# Mutating a nanobody against ribosomal protein uS15c

The target was the small ribosomal subunit protein uS15c, or possibly one domain of it, and the binder was a 118-residue nanobody.

Target sequence: MKKNSFISVISDEKKEENKGSVEFQVFCFTNKIRRLTLHLELHKKDYSSQRGLRKTLGKRQRLLAYLLKINGVRYKELISKLNIRELKTR

Starting nanobody: EVQLVESGGGLVQPGGSLRLSCTASGMINGNNSMGWYRQAPGNQRELAATIFDDGFPLYADSVKGRFTISRDKNTVYLQMNSLKPEDTAVYYCHLREFGLGGGSEKYWGQGTQVTVSS

Structure prediction before any mutation:
Amino acid sequence: MKKNSFISVISDEKKEENKGSVEFQVFCFTNKIRRLTLHLELHKKDYSSQRGLRKTLGKRQRLLAYLLKINGVRYKELISKLNIRELKTR
Amino acid sequence: EVQLVESGGGLVQPGGSLRLSCTASGMINGNNSMGWYRQAPGNQRELAATIFDDGFPLYADSVKGRFTISRDKNTVYLQMNSLKPEDTAVYYCHLREFGLGGGSEKYWGQGTQVTVSS
């Protein structure tokens, strides 16, 4: 139910309008990143998926940078609603 | 600080069942997976089963059909049925958080011995 709660927190009354929103796209990329990262735990030499992960990370980063530039309040709310903090890459 | 509190395990005969549980205490990232890795003597630690925060499970081939992972918020359960001597290992609860910049954080439990022997 966490996935449904996240979508509800974004906007129930604007669900159809928000499928193309920056916030919804960030949510979708975040889920894709999660799937690819765990897939690579089992398939460490799947270089196609490694490229896909890097591309998806880049897409999410660009959307987050755009959102921060145009609306810092929405950016902070999105980060809080996702409950994702930055973690150091190694 | 995130802590993993494990329970379950023990000694069981072949064909028996055990249930493991693990609870993550503290604040965890909204994108995460929880589950178990296992390590038999002389072997590398390997994934047994894991489940995403949205409930999507992933199993190693060696346990499919015998193990079932389930999740209630920050607590995960591993039901291990039809246990074989090959399942003997230390089972480590595992939490992986996924960050915004592509990083991840891994947390390990202390490990729970599971022994399948006559």

Numbering runs sequentially along each chain and follows no antibody scheme. All structures and binding outcomes here were computed, not measured.

In the starting model, CDR2 lay against a target helix bearing Arg34, Arg35 and Leu38. Framework residues reached target Glu41 and Leu42, and CDR1 met the target loop from Asn83 to Arg85. CDR3 stretched from the helix to target Arg60 and that same loop. This design was the first lead, and each mutant was built from, and compared with, the current lead.

## S33H and D54I

Binder Ser33 grazed target Leu38, and binder Asp54 formed a salt bridge with target Arg35. With both mutations, affinity was predicted to decrease. No reliable pose emerged, so neither could be singled out.

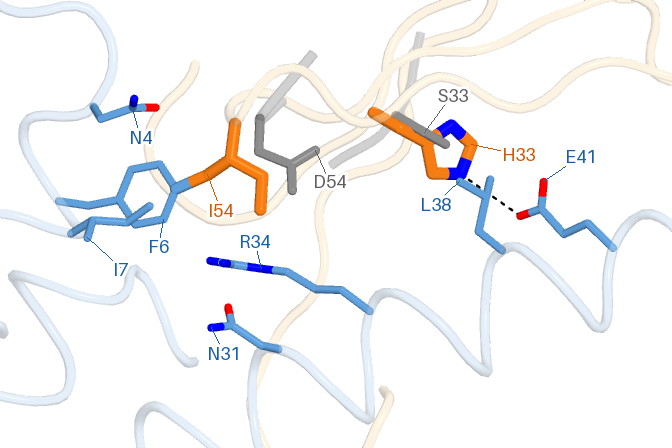
S33H and D54I near target Arg34, Leu38 and Glu41, with old side chains gray, new ones orange and target residues blue. In every panel, a dashed line is a polar contact in that particular model; the text follows the consensus of the predictions, so the two can differ.

## D54S

This mutation removed the same salt-bridging aspartate on its own. The mutant had lower predicted affinity than the current lead. Its pose was also uncertain, but the two results suggested that a negative charge helps beside the target's arginines.

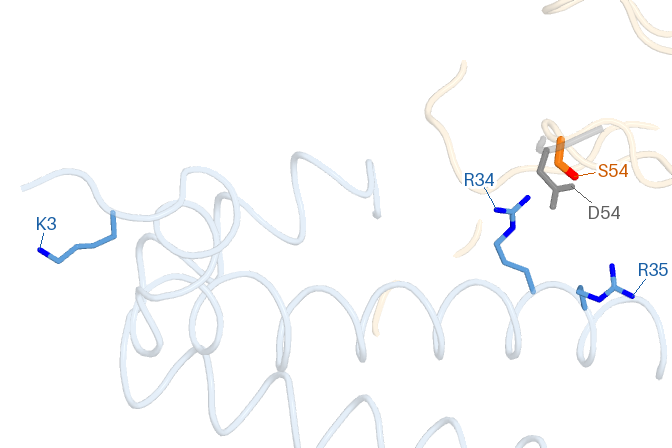
D54S with target Arg34 and Arg35.

## E97Q and G103T

Binder Glu97 paired with target Arg85, while binder Gly103 brushed target Leu87. Predicted engagement of the target was essentially unchanged. Neither new residue held a steady contact, and CDR3 lost its backbone hydrogen bonds to target Arg60. The contacts did not explain why this cost so little.

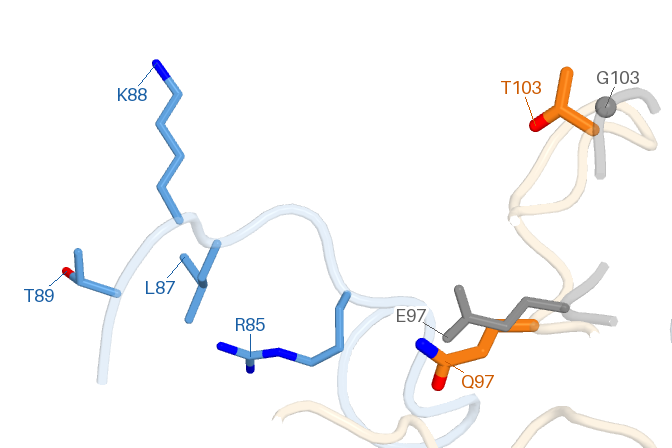
E97Q and G103T with target Arg85, Leu87 and Lys88.

## G30S and S33A

Binder Gly30 made a backbone hydrogen bond with target Asn83, and binder Ser33 lightly touched target Leu38. With these mutations, affinity was expected to stay about level. Ser30 only skimmed target Ile84, Ala33 stayed near Leu38, and binder Glu97 lost its salt bridge, which again seemed dispensable.

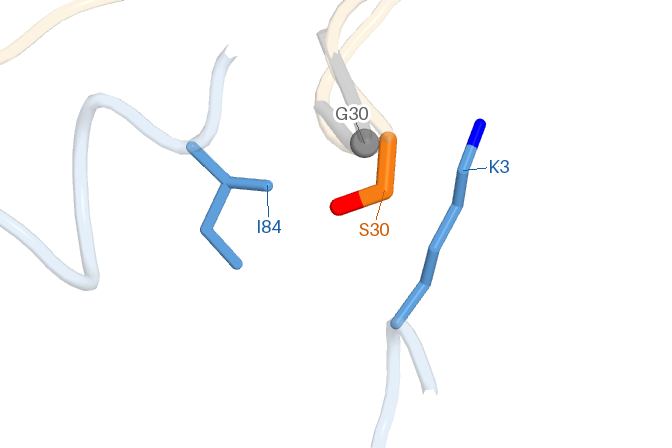
G30S with target Lys3 and Ile84, the old binder overlaid on the new pose.

## L58Y and G101N

Binder Leu58 rested on target Leu38, and binder Gly101 grazed target Leu57, Arg60 and Gln61. The mutant's predicted affinity resembled the current lead's. Tyr58 additionally reached target Leu42, Asn101 remained peripheral, and binder Asp54 lost its salt bridge. Gain and loss may have offset each other.

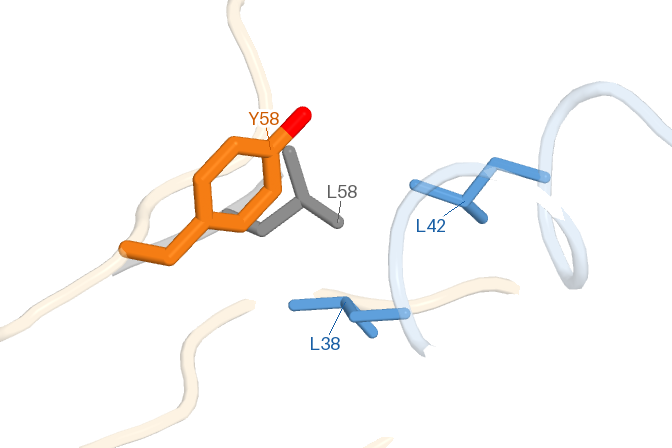
L58Y with target Leu38 and Leu42.

## F52L

Binder Phe52 packed against target Arg34, Arg35 and Leu38. The predicted outcome for engagement was a large improvement, and this mutant became the current lead.

Leu52 kept the contacts with Arg34 and Leu38, and binder Ser33 now packed on Leu38 too. The smaller hydrophobic side chain probably let the nanobody seat better on the helix. Binder Asp54 lost its bridge to target Arg35, so that particular pairing was evidently not required.

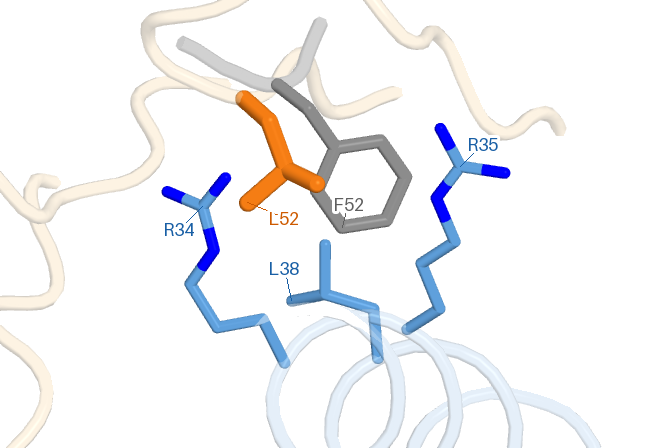
F52L with target Arg34, Arg35 and Leu38.

## G101P and E105I

Binder Gly101 barely reached target Leu57 and Arg60, and binder Glu105 brushed target Leu87. With this pair, affinity was predicted to fall sharply. The pose shifted, bringing binder residues 99 to 101 against target Arg85, while Ile105 found no steady partner. Proline's rigid backbone may have redirected CDR3, though it was not tested alone.

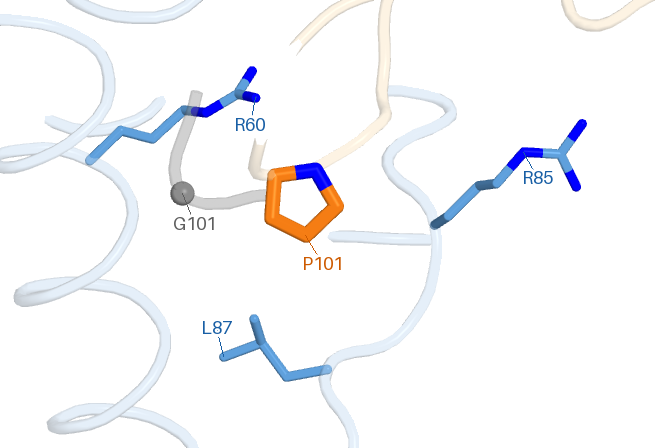
G101P with target Arg60, Arg85 and Leu87.

## N29L and L52E

Binder Asn29 skimmed target residues 83 to 85, and binder Leu52 lay on target Arg34 and Leu38. The mutant had lower predicted affinity than the current lead. Yet Leu29 packed on target Arg85, and Glu52 formed salt bridges with target Arg34 and Arg35. Placing a charge against hydrophobic Leu38 may have cost more than those bridges returned.

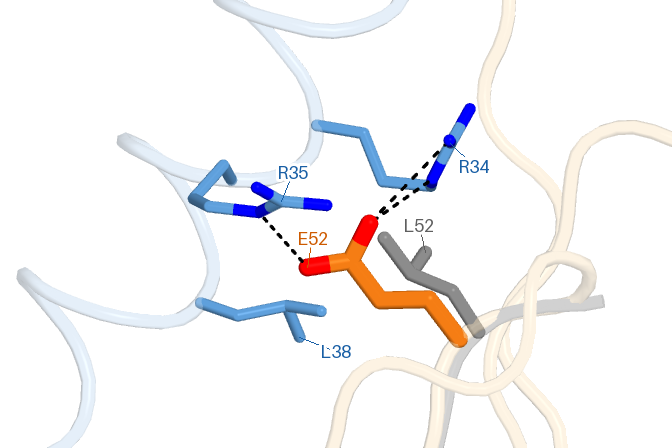
L52E with target Arg34, Arg35 and Leu38.

## N31Y

Binder Asn31 hydrogen-bonded to target Arg34 and packed on target Asn83. The predicted outcome for engagement was a large loss. Tyr31 touched target Thr30, Arg34, Leu82 and Ile84 but gave up the hydrogen bond. This spot probably suited a compact polar group better than a bulky ring.

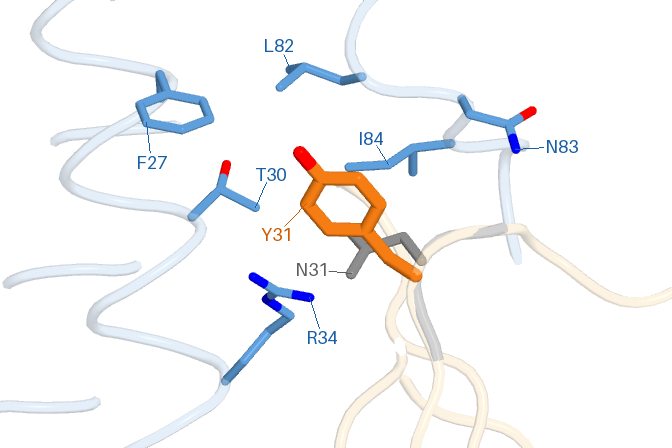
N31Y with target Thr30, Arg34, Leu82 and Ile84.

## N29F and G101Y

Binder Asn29 and Gly101 made only glancing contacts, the first with target residues 83 to 85 and the second with target Leu57 and Arg60. With both mutations, affinity was predicted to increase, and the pair was carried into the current lead.

Phe29 packed along target Asn83, Ile84 and Arg85, and Tyr101 met target Lys88. Binder Gly30 and Asn31 gained backbone hydrogen bonds with Asn83. Aromatic rings can lie well against long basic side chains, so either mutation may have helped.

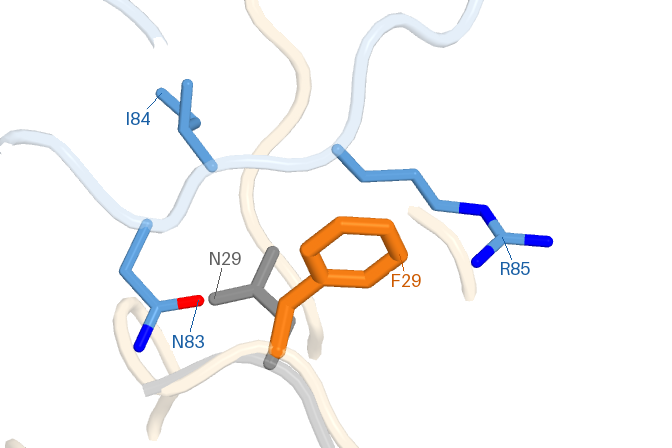
N29F with target Asn83, Ile84 and Arg85.

## L52R

Binder Leu52 sat against target Arg34 and Leu38. The mutant's predicted affinity was far below the current lead's. Arg52 still touched Leu38 but brought a positive charge close to Arg34, and CDR1 lost hydrogen bonds to target Leu82 and Asn83. Charge repulsion was a likely cause.

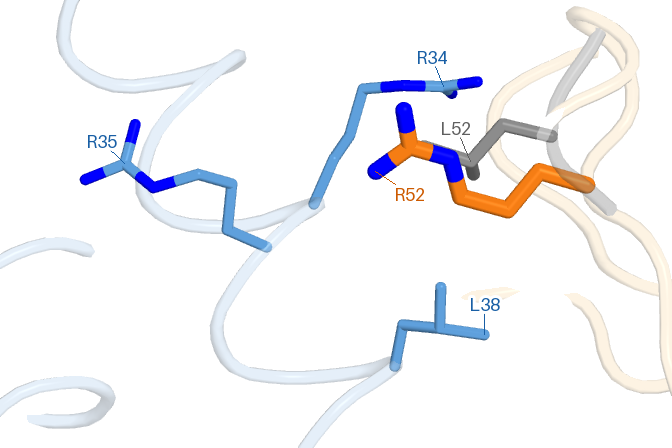
L52R with target Arg34, Arg35 and Leu38.

## D53W

Binder Asp53 formed a salt bridge with target Arg34. Predicted engagement suffered a large loss. Trp53 merely packed on the arginine, and binder Gly30 lost a backbone bond to target Asn83. Packing apparently could not replace charge pairing here.

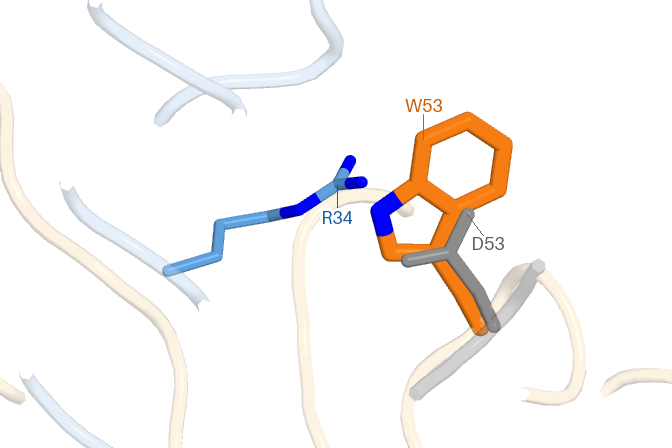
D53W with target Arg34.

## S33T and G99A

Binder Ser33 packed on target Leu38, and the backbone of binder Gly99 bonded to target Arg60. With these mutations, affinity was expected to drop steeply. Thr33 hydrogen-bonded to target Glu41, Ala99 lost the Arg60 bond, and CDR1 lost bonds to target Arg34 and Asn83. The added bulk may have unsettled the loops, but neither mutation was isolated.

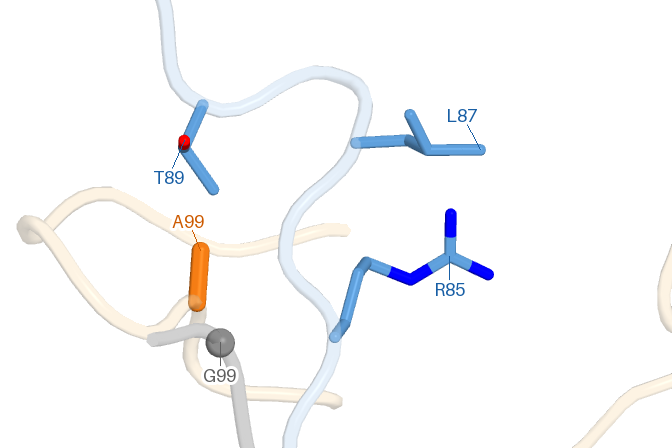
G99A with target Arg85, Leu87 and Thr89.

## F29Q and L100W

Binder Phe29 covered target residues 83 to 85. Binder Leu100 nestled among target Leu64, Ile79, Ile84 and Glu86, with backbone bonds to target Arg60 and Arg85. The mutant had far lower predicted affinity than the current lead.

Gln29 barely reached target Asn83. Trp100 kept Arg60, Leu64 and Ile84 but lost Ile79, Glu86 and the Arg85 bond. Losing the phenyl ring and crowding a leucine-sized pocket could both have contributed.

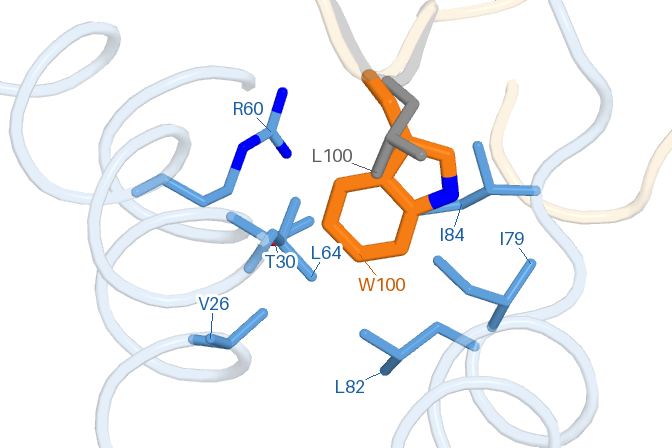
L100W with target Arg60, Leu64, Ile79 and Ile84.

## S104Y and E105Q

Binder Ser104 brushed target Leu87, and binder Glu105 packed on target Arg85. The predicted outcome for engagement was a loss. Both new side chains only grazed the target, and binder Gly30 and Phe98 lost backbone bonds to target Asn83 and Arg85, respectively. The hold on this loop seemed to have loosened.

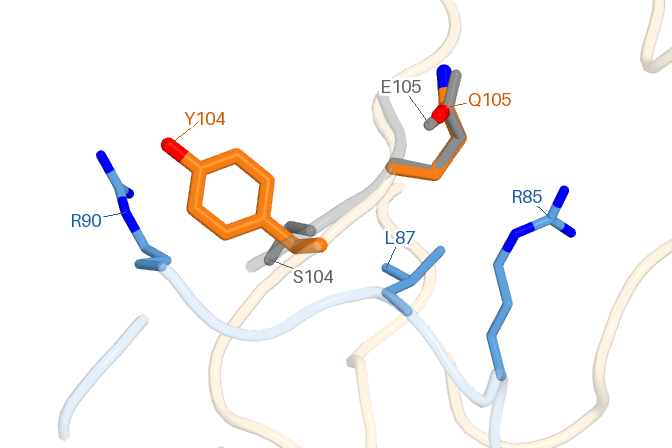
S104Y and E105Q with target Arg85, Leu87 and Arg90, the old binder overlaid on the new pose.

## L52F and S104K

Binder Leu52 packed on target Arg34 and Leu38, while binder Ser104 lightly touched target Leu87. With these mutations, affinity was predicted to decrease greatly, and no dependable pose was found. This agreed with the earlier preference for leucine, although adding lysine near a basic target may also have hurt.

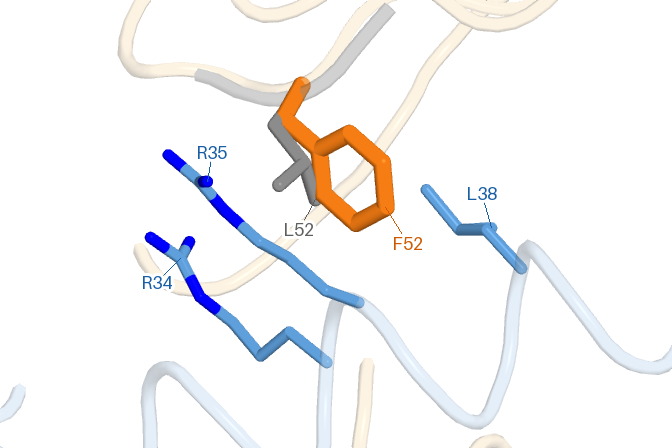
L52F with target Arg34, Arg35 and Leu38, the mutant overlaid on the earlier design's pose.

## G99T and E105V

Binder Gly99 bonded through its backbone to target Arg60, and binder Glu105 lay against target Arg85. The mutant had higher predicted affinity than the current lead and replaced it.

Thr99 kept the Arg60 bond and packed on Arg85, while Val105 contacted both Arg85 and target Lys88. This packing may have outweighed the loss of some CDR1 contacts with target Asn83. Since Ala99 and Ile105 had appeared in mutants predicted to bind less well, the benefit may depend on these exact residues or their neighbors.

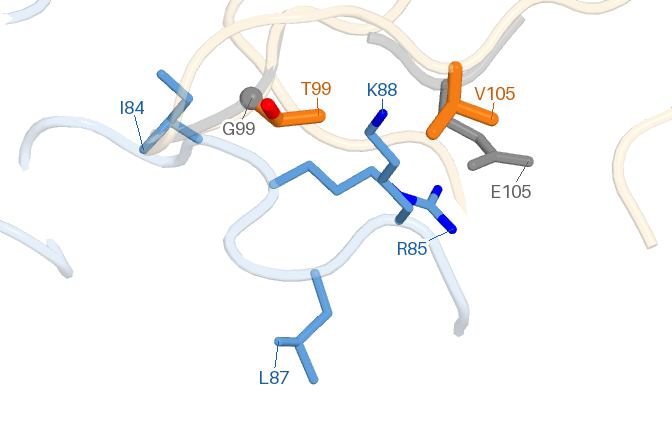
G99T and E105V with target Ile84, Arg85, Leu87 and Lys88.

## The resulting design

The best design overall carried N29F, F52L, G99T, G101Y and E105V. Its modelled interface was confident, and it was predicted to bind far better than the starting nanobody.

Final sequence: EVQLVESGGGLVQPGGSLRLSCTASGMIFGNNSMGWYRQAPGNQRELAATILDDGFPLYADSVKGRFTISRDKNTVYLQMNSLKPEDTAVYYCHLREFTLYGGSVKYWGQGTQVTVSS

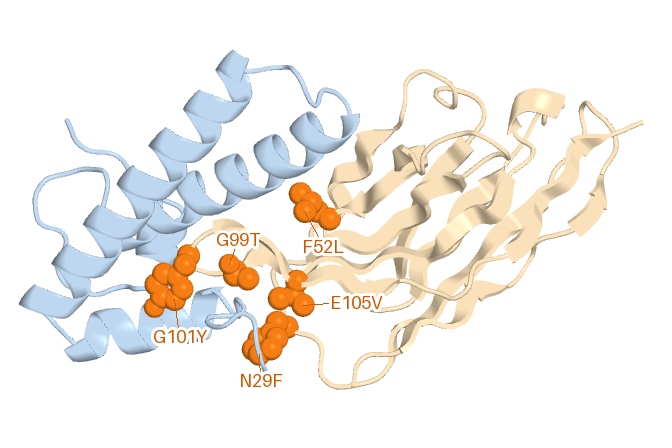
The final complex, with the target pale blue, the binder pale orange and side chains that differ from the start as orange spheres.

## What this target wants from a binder

On the target helix around Arg34 and Leu38, the predictions favored leucine at binder position 52, the only mutation that improved the design on its own. They also favored aspartates at 53 and 54, both finally paired with Arg34, and a compact hydrogen-bonding asparagine at 31. Binder Tyr37, Arg96 and Phe98 contacted this helix too, but were never varied.

Along the target loop from Asn83 to Lys88, the predictions favored aromatics at binder positions 29 and 101, threonine at 99 and valine at 105, though each arrived as half of a pair. Binder Leu100 was retained in the hydrophobic pocket formed by target Leu64, Ile79 and Ile84.

The predictions disfavored arginine at binder position 52, large rings at 31, 52 and 53, and removing the charge at 54. With less certainty, they also argued against glutamate at 52, tryptophan at 100 and proline at 101. New contacts alone were a poor guide, as several mutants gained packing or salt bridges and still lost predicted affinity.